Reading a Nanobody Against the DUF559 Domain, One Change at a Time

A tryptophan lay open on the surface of this target, at the end of a short run of alternating greasy and charged strand residues. A wide aromatic face like that offers a binder plenty to lean on. The target was the DUF559 domain-containing protein from Caulobacter sp. NIBR1757, and the binder was a nanobody. Everything reported here, structures and outcomes alike, was computed by a structural model; the effects are likely, but none has been measured.

Target sequence: MSPPEVLLWSRLKRLRAQGFHFRRQTPFRGYYLDFVCFSRRLVVEVDGGQHAEDEAARHDAVRDAVLRREGFQVLRFWAGTVMGQPSEVMDAIADALARRPALRAPP

Starting nanobody: QVQLVETGGGLVQPGGSLRLSCTASGFPFRVFYMTWYRQAPGKQRELVAVINGDGGLTNYTDSVRGRFTISRDNTKNMVYLQMNSLKPEDTAVYYCNVKSYDSWGQGTQVTVSS

This is the structural model for those sequences.
Amino acid sequence: MSPPEVLLWSRLKRLRAQGFHFRRQTPFRGYYLDFVCFSRRLVVEVDGGQHAEDEAARHDAVRDAVLRREGFQVLRFWAGTVMGQPSEVMDAIADALARRPALRAPP
Amino acid sequence: QVQLVETGGGLVQPGGSLRLSCTASGFPFRVFYMTWYRQAPGKQRELVAVINGDGGLTNYTDSVRGRFTISRDNTKNMVYLQMNSLKPEDTAVYYCNVKSYDSWGQGTQVTVSS
Repeated sequence: MSPPEVLLWSRLKRLRAQGFHFRRQTPFRGYYLDFVCFSRRLVVEVDGGQHAEDEAARHDAVRDAVLRREGFQVLRFWAGTVMGQPSEVMDAIADALARRPALRAPP
Repeated sequence: QVQLVETGGGLVQPGGSLRLSCTASGFPFRVFYMTWYRQAPGKQRELVAVINGDGGLTNYTDSVRGRFTISRDNTKNMVYLQMNSLKPEDTAVYYCNVKSYDSWGQGTQVTVSS
């Protein structure tokens, strides 16, 4: 894992105490997800910042459409933002988790 | 709820300039990439420019590089597109987008015509 992924993973693991279980580098529907919380269908991706290239943008759009069809939200953060503003990134992740319904079978 | 509102479009002569604005609300704006797209009549929506959360990284599609500048003001939750040296082929509806929320504005029309 890259340094921003290591930092983010260390912070995401702390969310277990609040009931949010993230997995890292997880295969799903032919893609590898950087971080995923399946119970809230939230994916967190760390990006190298090359989004204006047509092929990279088109590939990300196809991947995201597949995930969204399955009910997932995908949050994308630039590596520099993760390293420079980790608390604000975590606040944004917590905000997204709070907005998403839990994916658990009713008791 | 996520809202994006584009303004600043209009009719301009070739070689002219316009500045588009996008007002964003309903999400933690300053940590997310923001993107401008455009769609000309009968064509697919195409990427124009992208800017990261702190504004330190920008990129552009080749047809606008050197003529368009994307910027943002995180204190006002706004994204801008400064368009210089406009050409008839820049005529399109321009859209602001935040991919993490799959949210789009309604667009603003830019028409470059004699």

Numbering runs sequentially along each chain, so the nanobody numbers follow no antibody scheme. The tryptophan is the target's Trp78. Around it sat Leu75 and Phe77, an acidic residue at Asp47, basic ones at Arg68, Arg76 and Arg99, and a helical patch including Thr81, Glu88 and Ala92. In the starting model, the binder's first loop (CDR1) covered the helices and Phe77, its second (CDR2) lay over Trp78 and Ala52, and its third (CDR3) ran along the strand at Gln73 to Arg76. This was the first template.

1. The first candidate carried three changes: tyrosine 33 to histidine in CDR1, valine 50 to isoleucine in CDR2 and serine 100 to aspartate in CDR3. So, the triple variant versus the template: the two were predicted to bind the same. The template's Tyr33 packed against the target's Trp78; His33 kept that and added a hydrogen bond to Asp47. Ile50 still touched Ala52, and Asp100 held the strand as Ser100 had. Similar contacts fit a similar result. The template stayed unchanged.

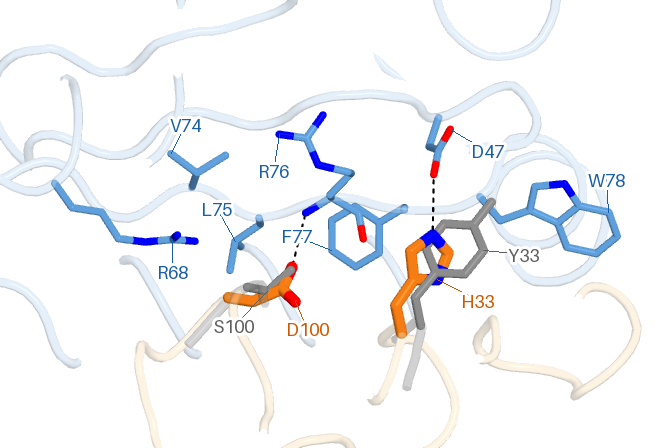
Close-up of serine 100 to aspartate and tyrosine 33 to histidine, old side chains gray, new ones orange and target residues blue, including Asp47, Leu75, Arg76 and Trp78. Here and below, any dashes link polar atoms that lie close in one sampled model; the text goes by what most predictions agree on, which may be fewer bonds.

2. Next came a single change in CDR1, valine 31 to histidine. With histidine there, the predicted affinity of the binder for the target fell sharply. Val31 had nestled against the target's Phe77, Thr81 and Glu88, but the model could not place His31 with confidence. A likely reason is that a more polar ring suited this partly greasy spot poorly. The change was dropped.

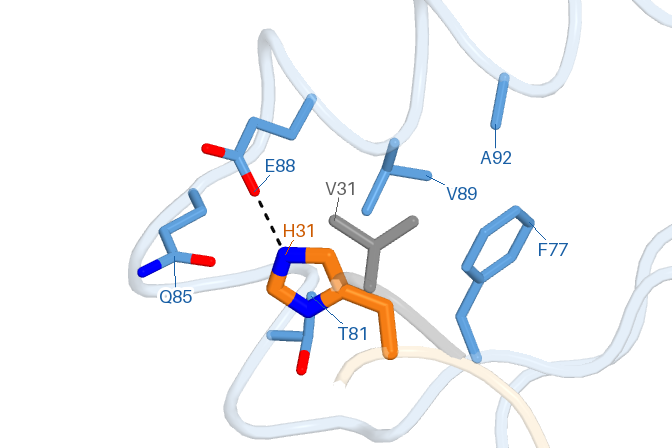
Close-up of valine 31 to histidine, with target residues Phe77, Thr81, Glu88 and Ala92 among those drawn.

3. The third candidate had leucine 57 to methionine, in CDR2. In this variant, the modelled interaction with the target was preserved, with no clear gain or loss. Leu57 had rested on the target's Gly49 and Trp78; Met57 kept Trp78 and exchanged Gly49 for Gln50. Both side chains are flexible and greasy, which probably explains the tolerance. The template still did not move.

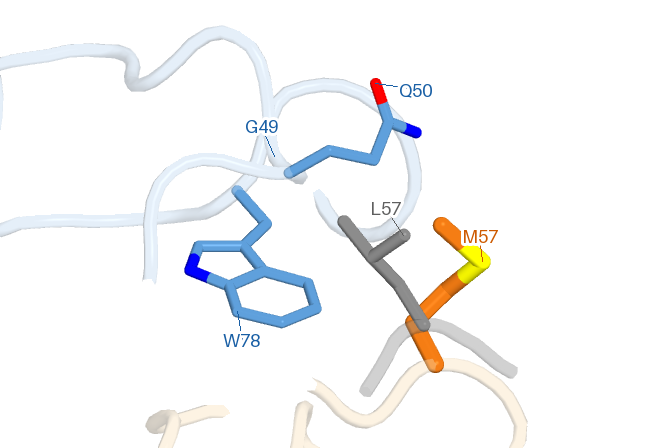
Close-up of leucine 57 to methionine, with target residues Gly49, Gln50 and Trp78.

4. Then, in CDR3, lysine 99 to arginine. The binding of this variant was predicted to be stronger than that of the template, a plain improvement. The contacts don't explain it. Lys99 had made a hydrogen bond through its backbone to the target's Arg68; that was gone, and Arg99 instead sat near Arg76, a like charge. Arginine 99 was carried forward all the same.

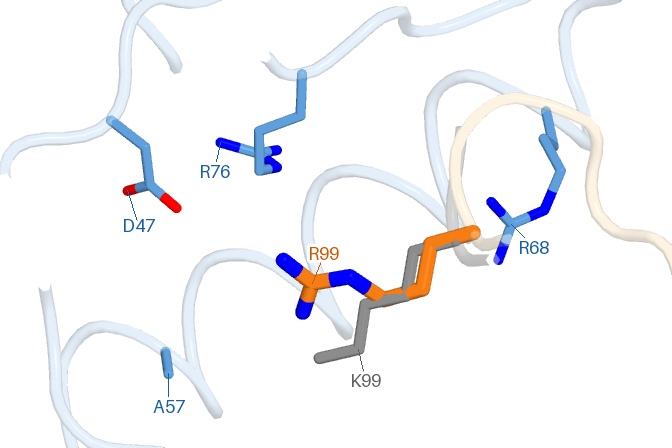
Close-up of lysine 99 to arginine, with target residues Asp47, Ala57, Arg68 and Arg76.

5. Back in CDR1, phenylalanine 32 to tryptophan. So, the tryptophan variant versus the template: it was expected to bind far more weakly. Phe32 had been packed among the target's Leu75, Phe77 and Ala92, whereas Trp32 had no placement the model trusted. Both are aromatic, so bulk is the likelier problem. Phenylalanine stayed in the template.

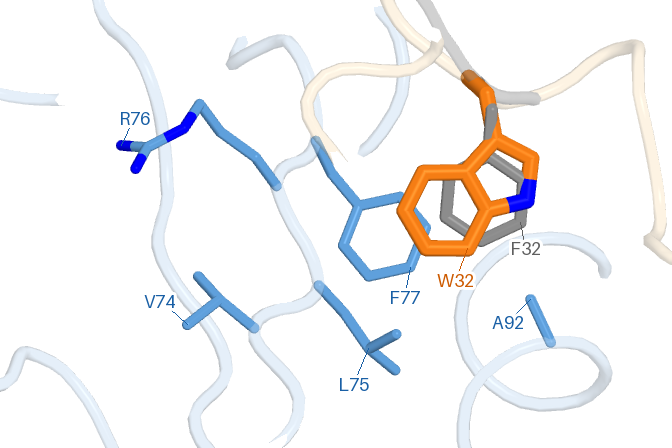
Close-up of phenylalanine 32 to tryptophan, with target residues Leu75, Phe77 and Ala92 among those drawn.

6. Three changes came together here: valine 31 to isoleucine and tyrosine 33 to valine in CDR1, and valine 50 to threonine in CDR2. With all three, the predicted affinity for the target dropped a long way. In the template, Val31 met the target's Thr81 and Glu88, Tyr33 met Trp78, and Val50 met Ala52. None of the replacements could be placed reliably. Losing the tyrosine ring beside Trp78 may have contributed, but the trio cannot be untangled. None was kept.

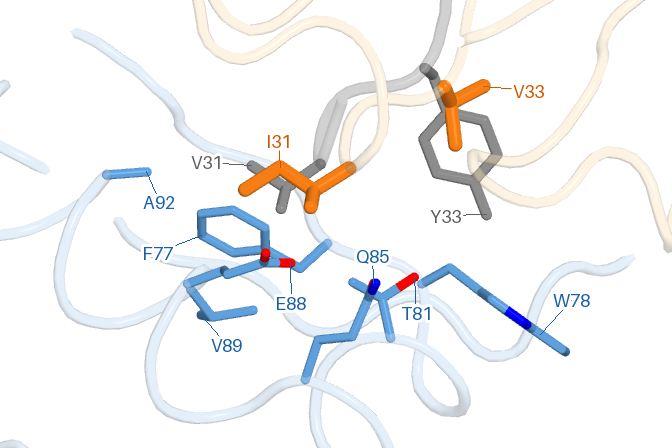
Close-up of valine 31 to isoleucine and tyrosine 33 to valine, with target residues Phe77, Trp78, Thr81 and Glu88 among those drawn.

7. One small change followed in CDR2, glycine 53 to serine. In the serine variant, the modelled interaction with the target was strengthened, and by a large margin. Gly53 had made no steady contact; Ser53 formed a hydrogen bond to the target's Thr81. Nearby, the binder's Tyr33 now packed on Asp47, and its Asp54 on Trp78. A short hydroxyl side chain meeting a polar threonine is a sensible source of the gain. Serine 53 joined arginine 99 in the template.

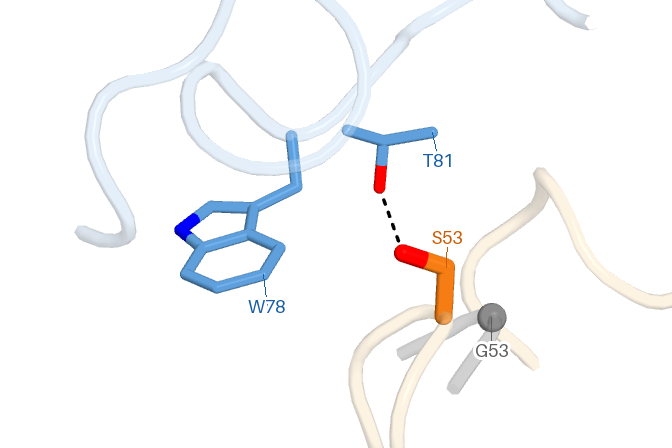
Close-up of glycine 53 to serine, with target residues Trp78 and Thr81.

8. The eighth candidate combined tyrosine 33 to asparagine in CDR1 with arginine 99 to glutamine and aspartate 102 to glutamine in CDR3. Its binding was predicted to be plainly weaker than the template's. Tyr33 had by now gained a hydrogen bond to the target's Asp47 as well as its packing on Trp78; Asn33 only grazed both. Gln102 still touched Arg68 but, being uncharged, lost the salt bridge Asp102 had made. Gln99 regained a backbone hydrogen bond to Arg68. Which change cost most is unknown, and all three were left behind.

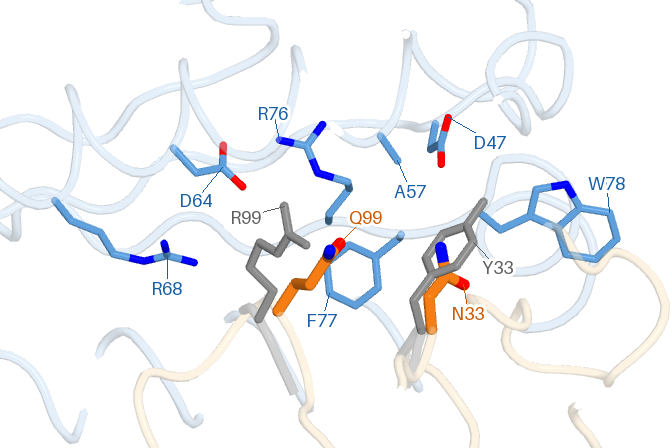
Close-up of tyrosine 33 to asparagine and arginine 99 to glutamine, with target residues Asp47, Arg68 and Trp78 among those drawn.

9. Now phenylalanine 27 to aspartate, at the start of CDR1. So, the aspartate variant versus the template: it was predicted to bind much more weakly. Yet Phe27 had no steady contact with the target to lose, and Asp27 could not be placed confidently. Perhaps the greasy ring helped hold the loop in shape, where a charge could not. Phenylalanine 27 remained.

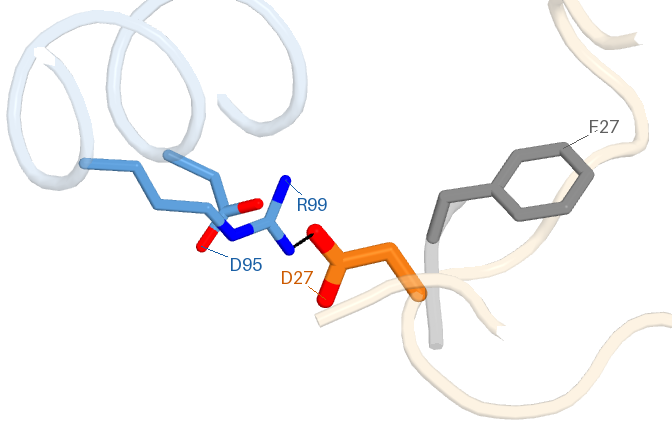
Close-up of phenylalanine 27 to aspartate, with target residues Asp95 and Arg99.

10. In CDR2, leucine 57 to phenylalanine. With this change, the computed affinity for the target fell steeply, although Phe57 still packed on the target's Trp78, just as Leu57 had, and the binder's Tyr33 picked up Arg76. The listed contacts don't account for the loss; a rigid ring may simply have fitted less well than a flexible chain. Leucine was retained.

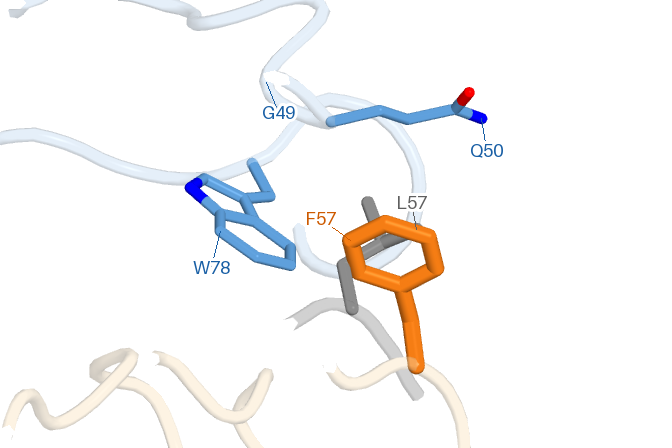
Close-up of leucine 57 to phenylalanine, with target residues Gly49, Gln50 and Trp78.

11. Another trio: proline 28 to isoleucine in CDR1, aspartate 54 to asparagine in CDR2 and arginine 99 to proline in CDR3. In this variant, the predicted interaction with the target was strengthened, a plain gain. Pro28 had touched the target's Ala92; the larger, greasy Ile28 reached Asp91 too. Asn54 stayed on Trp78. Pro99 merely brushed Val74, but the neighbouring Tyr101 now packed on the target's Gln73 and Arg99. The credit can't be divided. All three entered the template, alongside serine 53.

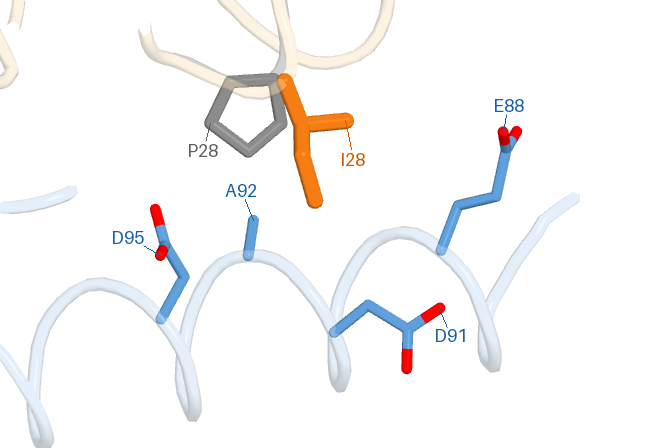
Close-up of proline 28 to isoleucine, with target residues Glu88, Asp91, Ala92 and Asp95.

12. This candidate changed all three loops: phenylalanine 32 to asparagine, leucine 57 to arginine and serine 100 to glycine. Its binding was predicted to be plainly weaker than the template's. Asn32 kept only a slight touch on the target's Phe77, Arg57 swapped Trp78 for Gly49, and Gly100, with no side chain, lost Leu75 and the hydrogen bond to the backbone of Arg76. Two greasy contacts and one polar one were cut together, so the blame is shared. The template held.

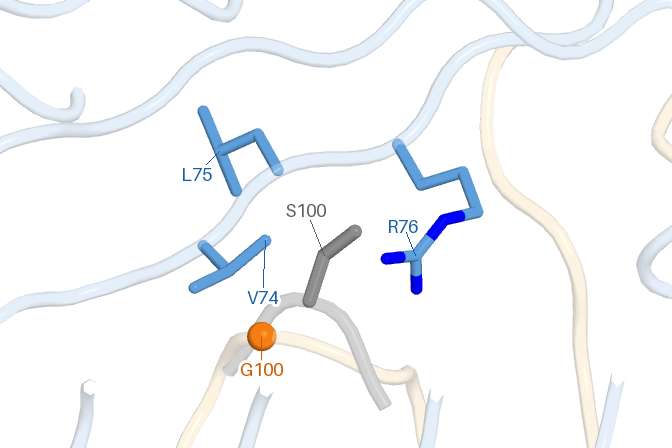
Close-up of serine 100 to glycine, with target residues Val74, Leu75 and Arg76.

13. A single change in CDR1, tyrosine 33 to lysine. So, the lysine variant versus the template: it was expected to bind more weakly, by a plain margin. Tyr33 had both a hydrogen bond to the target's Asp47 and a packing contact with Trp78. Lys33 barely met Asp47, despite the opposite charge, and left Trp78 alone. Charge probably did not make up for the lost aromatic ring. Tyrosine stayed.

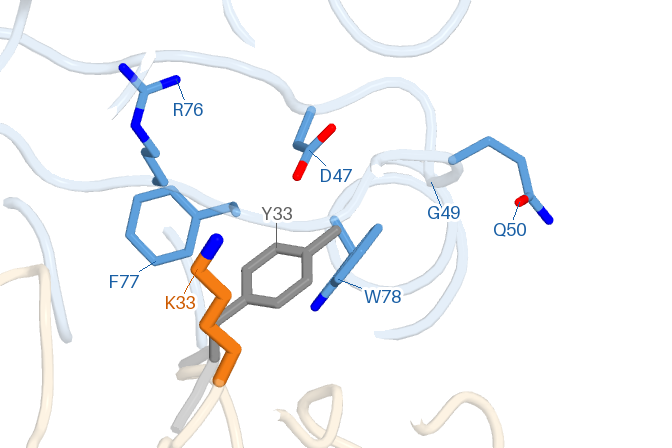
Close-up of tyrosine 33 to lysine, with target residues Asp47, Arg76 and Trp78 among those drawn.

14. Tyrosine 33 to phenylalanine came with serine 100 to glycine and tyrosine 101 to alanine, both in CDR3. With the three combined, the predicted affinity for the target fell heavily. Phe33 still packed on the target's Asp47 and Trp78 but, lacking the hydroxyl, lost its hydrogen bond to Asp47. Gly100 again gave up Leu75 and Arg76, and Ala101 no longer reached Gln73 or Arg99. The losses arrived together and can't be ranked. Nothing was carried forward.

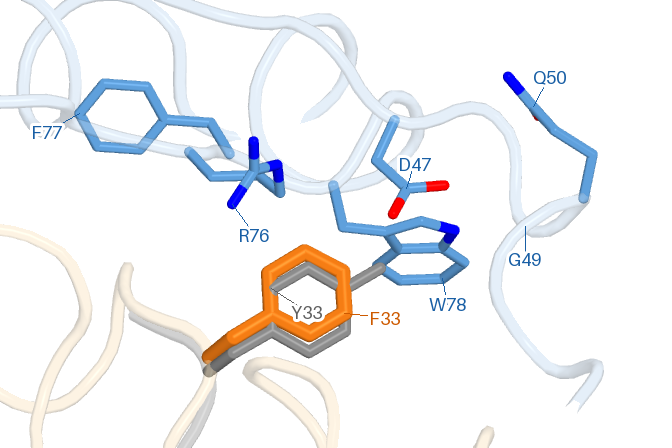
Close-up of tyrosine 33 to phenylalanine, with target residues Asp47, Arg76, Phe77 and Trp78 among those drawn.

15. In CDR2, asparagine 54 to threonine. In the threonine variant, the modelled interaction with the target was preserved. Asn54 had packed on the target's Trp78, and Thr54 did the same. Both are small, uncharged and polar, which fits the lack of effect. Asparagine stayed in the template.

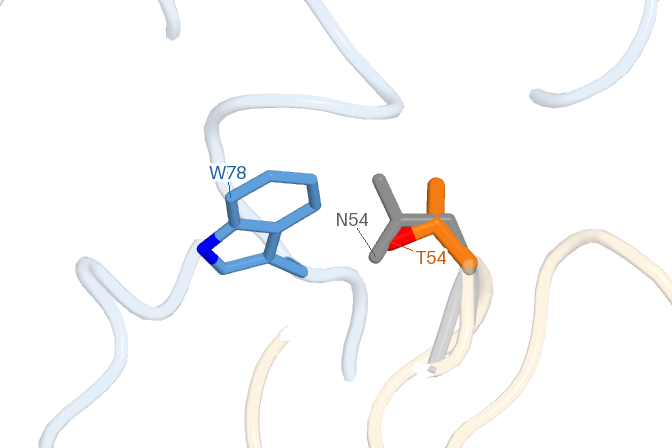
Close-up of asparagine 54 to threonine, with target residue Trp78.

16. Three CDR2 changes came next: serine 53 to tyrosine, threonine 58 to asparagine and asparagine 59 to alanine. The binding of this variant was predicted to be far weaker than the template's. Tyr53 packed on the target's Trp78, Gly80 and Thr81, but the hydrogen bond to Thr81 was gone. Ala59 lost Ala52 and Glu53, while position 58 had no steady contact before or after. Tyr33 also lost its contacts with Asp47. The bulk of Tyr53 may have disturbed the neighbourhood, though the changes weren't separated. All were set aside.

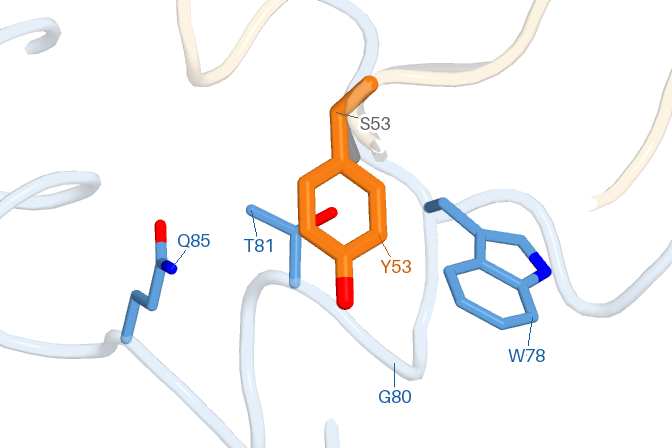
Close-up of serine 53 to tyrosine, with target residues Trp78, Gly80, Thr81 and Gln85.

17. Valine 31 to methionine, in CDR1. So, the methionine variant versus the template: they were predicted to bind about the same. Met31 kept the target's Thr81 and Glu88 and traded Phe77 for Val89 and Ala92, while the binder's Arg30 lost its packing on Glu88. One greasy side chain had replaced another, a plausible reason for the even result. Valine stayed.

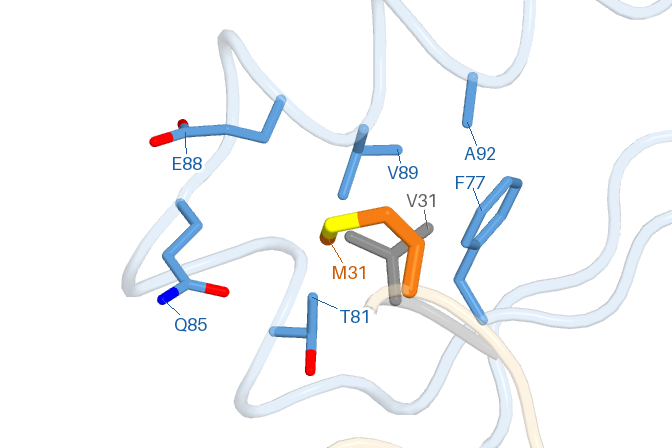
Close-up of valine 31 to methionine, with target residues Phe77, Thr81, Glu88, Val89 and Ala92 among those drawn.

18. The last candidate joined tyrosine 33 to methionine in CDR1 with valine 50 to histidine and serine 53 to leucine in CDR2. With these changes, the predicted affinity for the target fell far below the template's. Met33 made no steady contact, His50 only skimmed the target's Ala52, and Leu53 packed on Thr81 without the hydrogen bond, which a greasy side chain cannot make. The salt bridge from Asp102 to Arg68 disappeared as well. Again, no single change can be blamed.

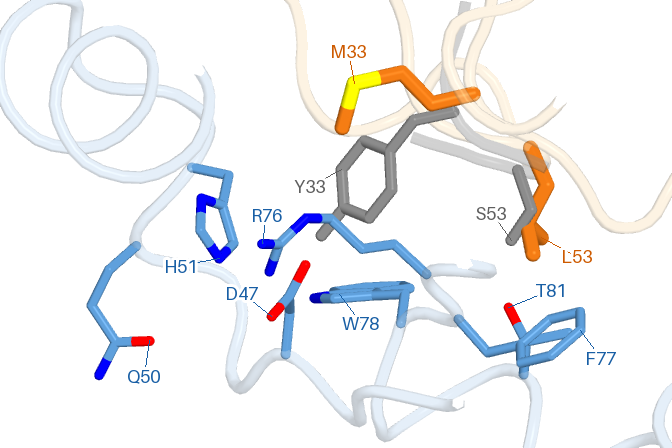
Close-up of tyrosine 33 to methionine and serine 53 to leucine, with target residues Asp47, Trp78 and Thr81 among those drawn.

The overall best was therefore the template set at the eleventh candidate: the starting nanobody with isoleucine 28, serine 53, asparagine 54 and proline 99. It was predicted to bind far better than the start.

Final nanobody: QVQLVETGGGLVQPGGSLRLSCTASGFIFRVFYMTWYRQAPGKQRELVAVINSNGGLTNYTDSVRGRFTISRDNTKNMVYLQMNSLKPEDTAVYYCNVPSYDSWGQGTQVTVSS

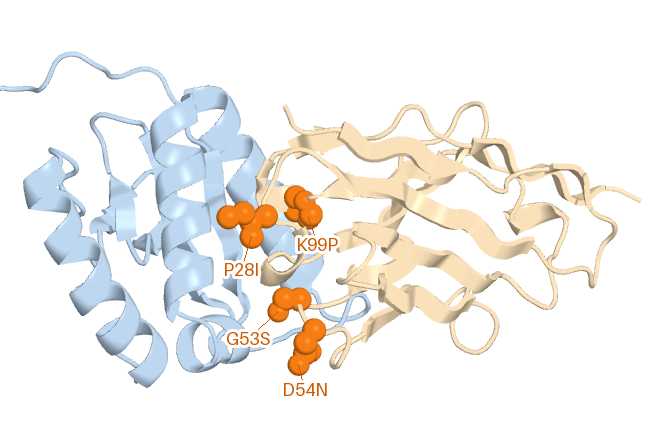
The whole final complex, target pale blue and binder pale orange, with the side chains that differ from the start as orange spheres.

What, then, does this target want from a binder? The predictions favor a snug, greasy CDR1. At position 31, valine or methionine served, while histidine did badly. At 32, phenylalanine suited the pocket formed by the target's Leu75, Phe77 and Ala92, and tryptophan did not. Phenylalanine 27 is worth keeping even without a contact of its own. At 33, tyrosine can both pack on Trp78 and bond to Asp47; lysine was worse on its own, and histidine was tolerated in company, in the earliest template.

In CDR2, the predictions favor a small hydroxyl at 53, facing Thr81; tyrosine and leucine there appeared only in losing combinations. Position 57 wants a flexible greasy chain, leucine or methionine, rather than phenylalanine. Position 54 accepted either asparagine or threonine against Trp78.

In CDR3, serine 100, tyrosine 101 and aspartate 102 span the strand and Arg68, and every candidate that trimmed them to glycine, alanine or glutamine did worse, though always alongside other changes. Position 99 remains a puzzle: arginine helped alone, and proline came in with a winning trio, neither for a reason the contacts reveal.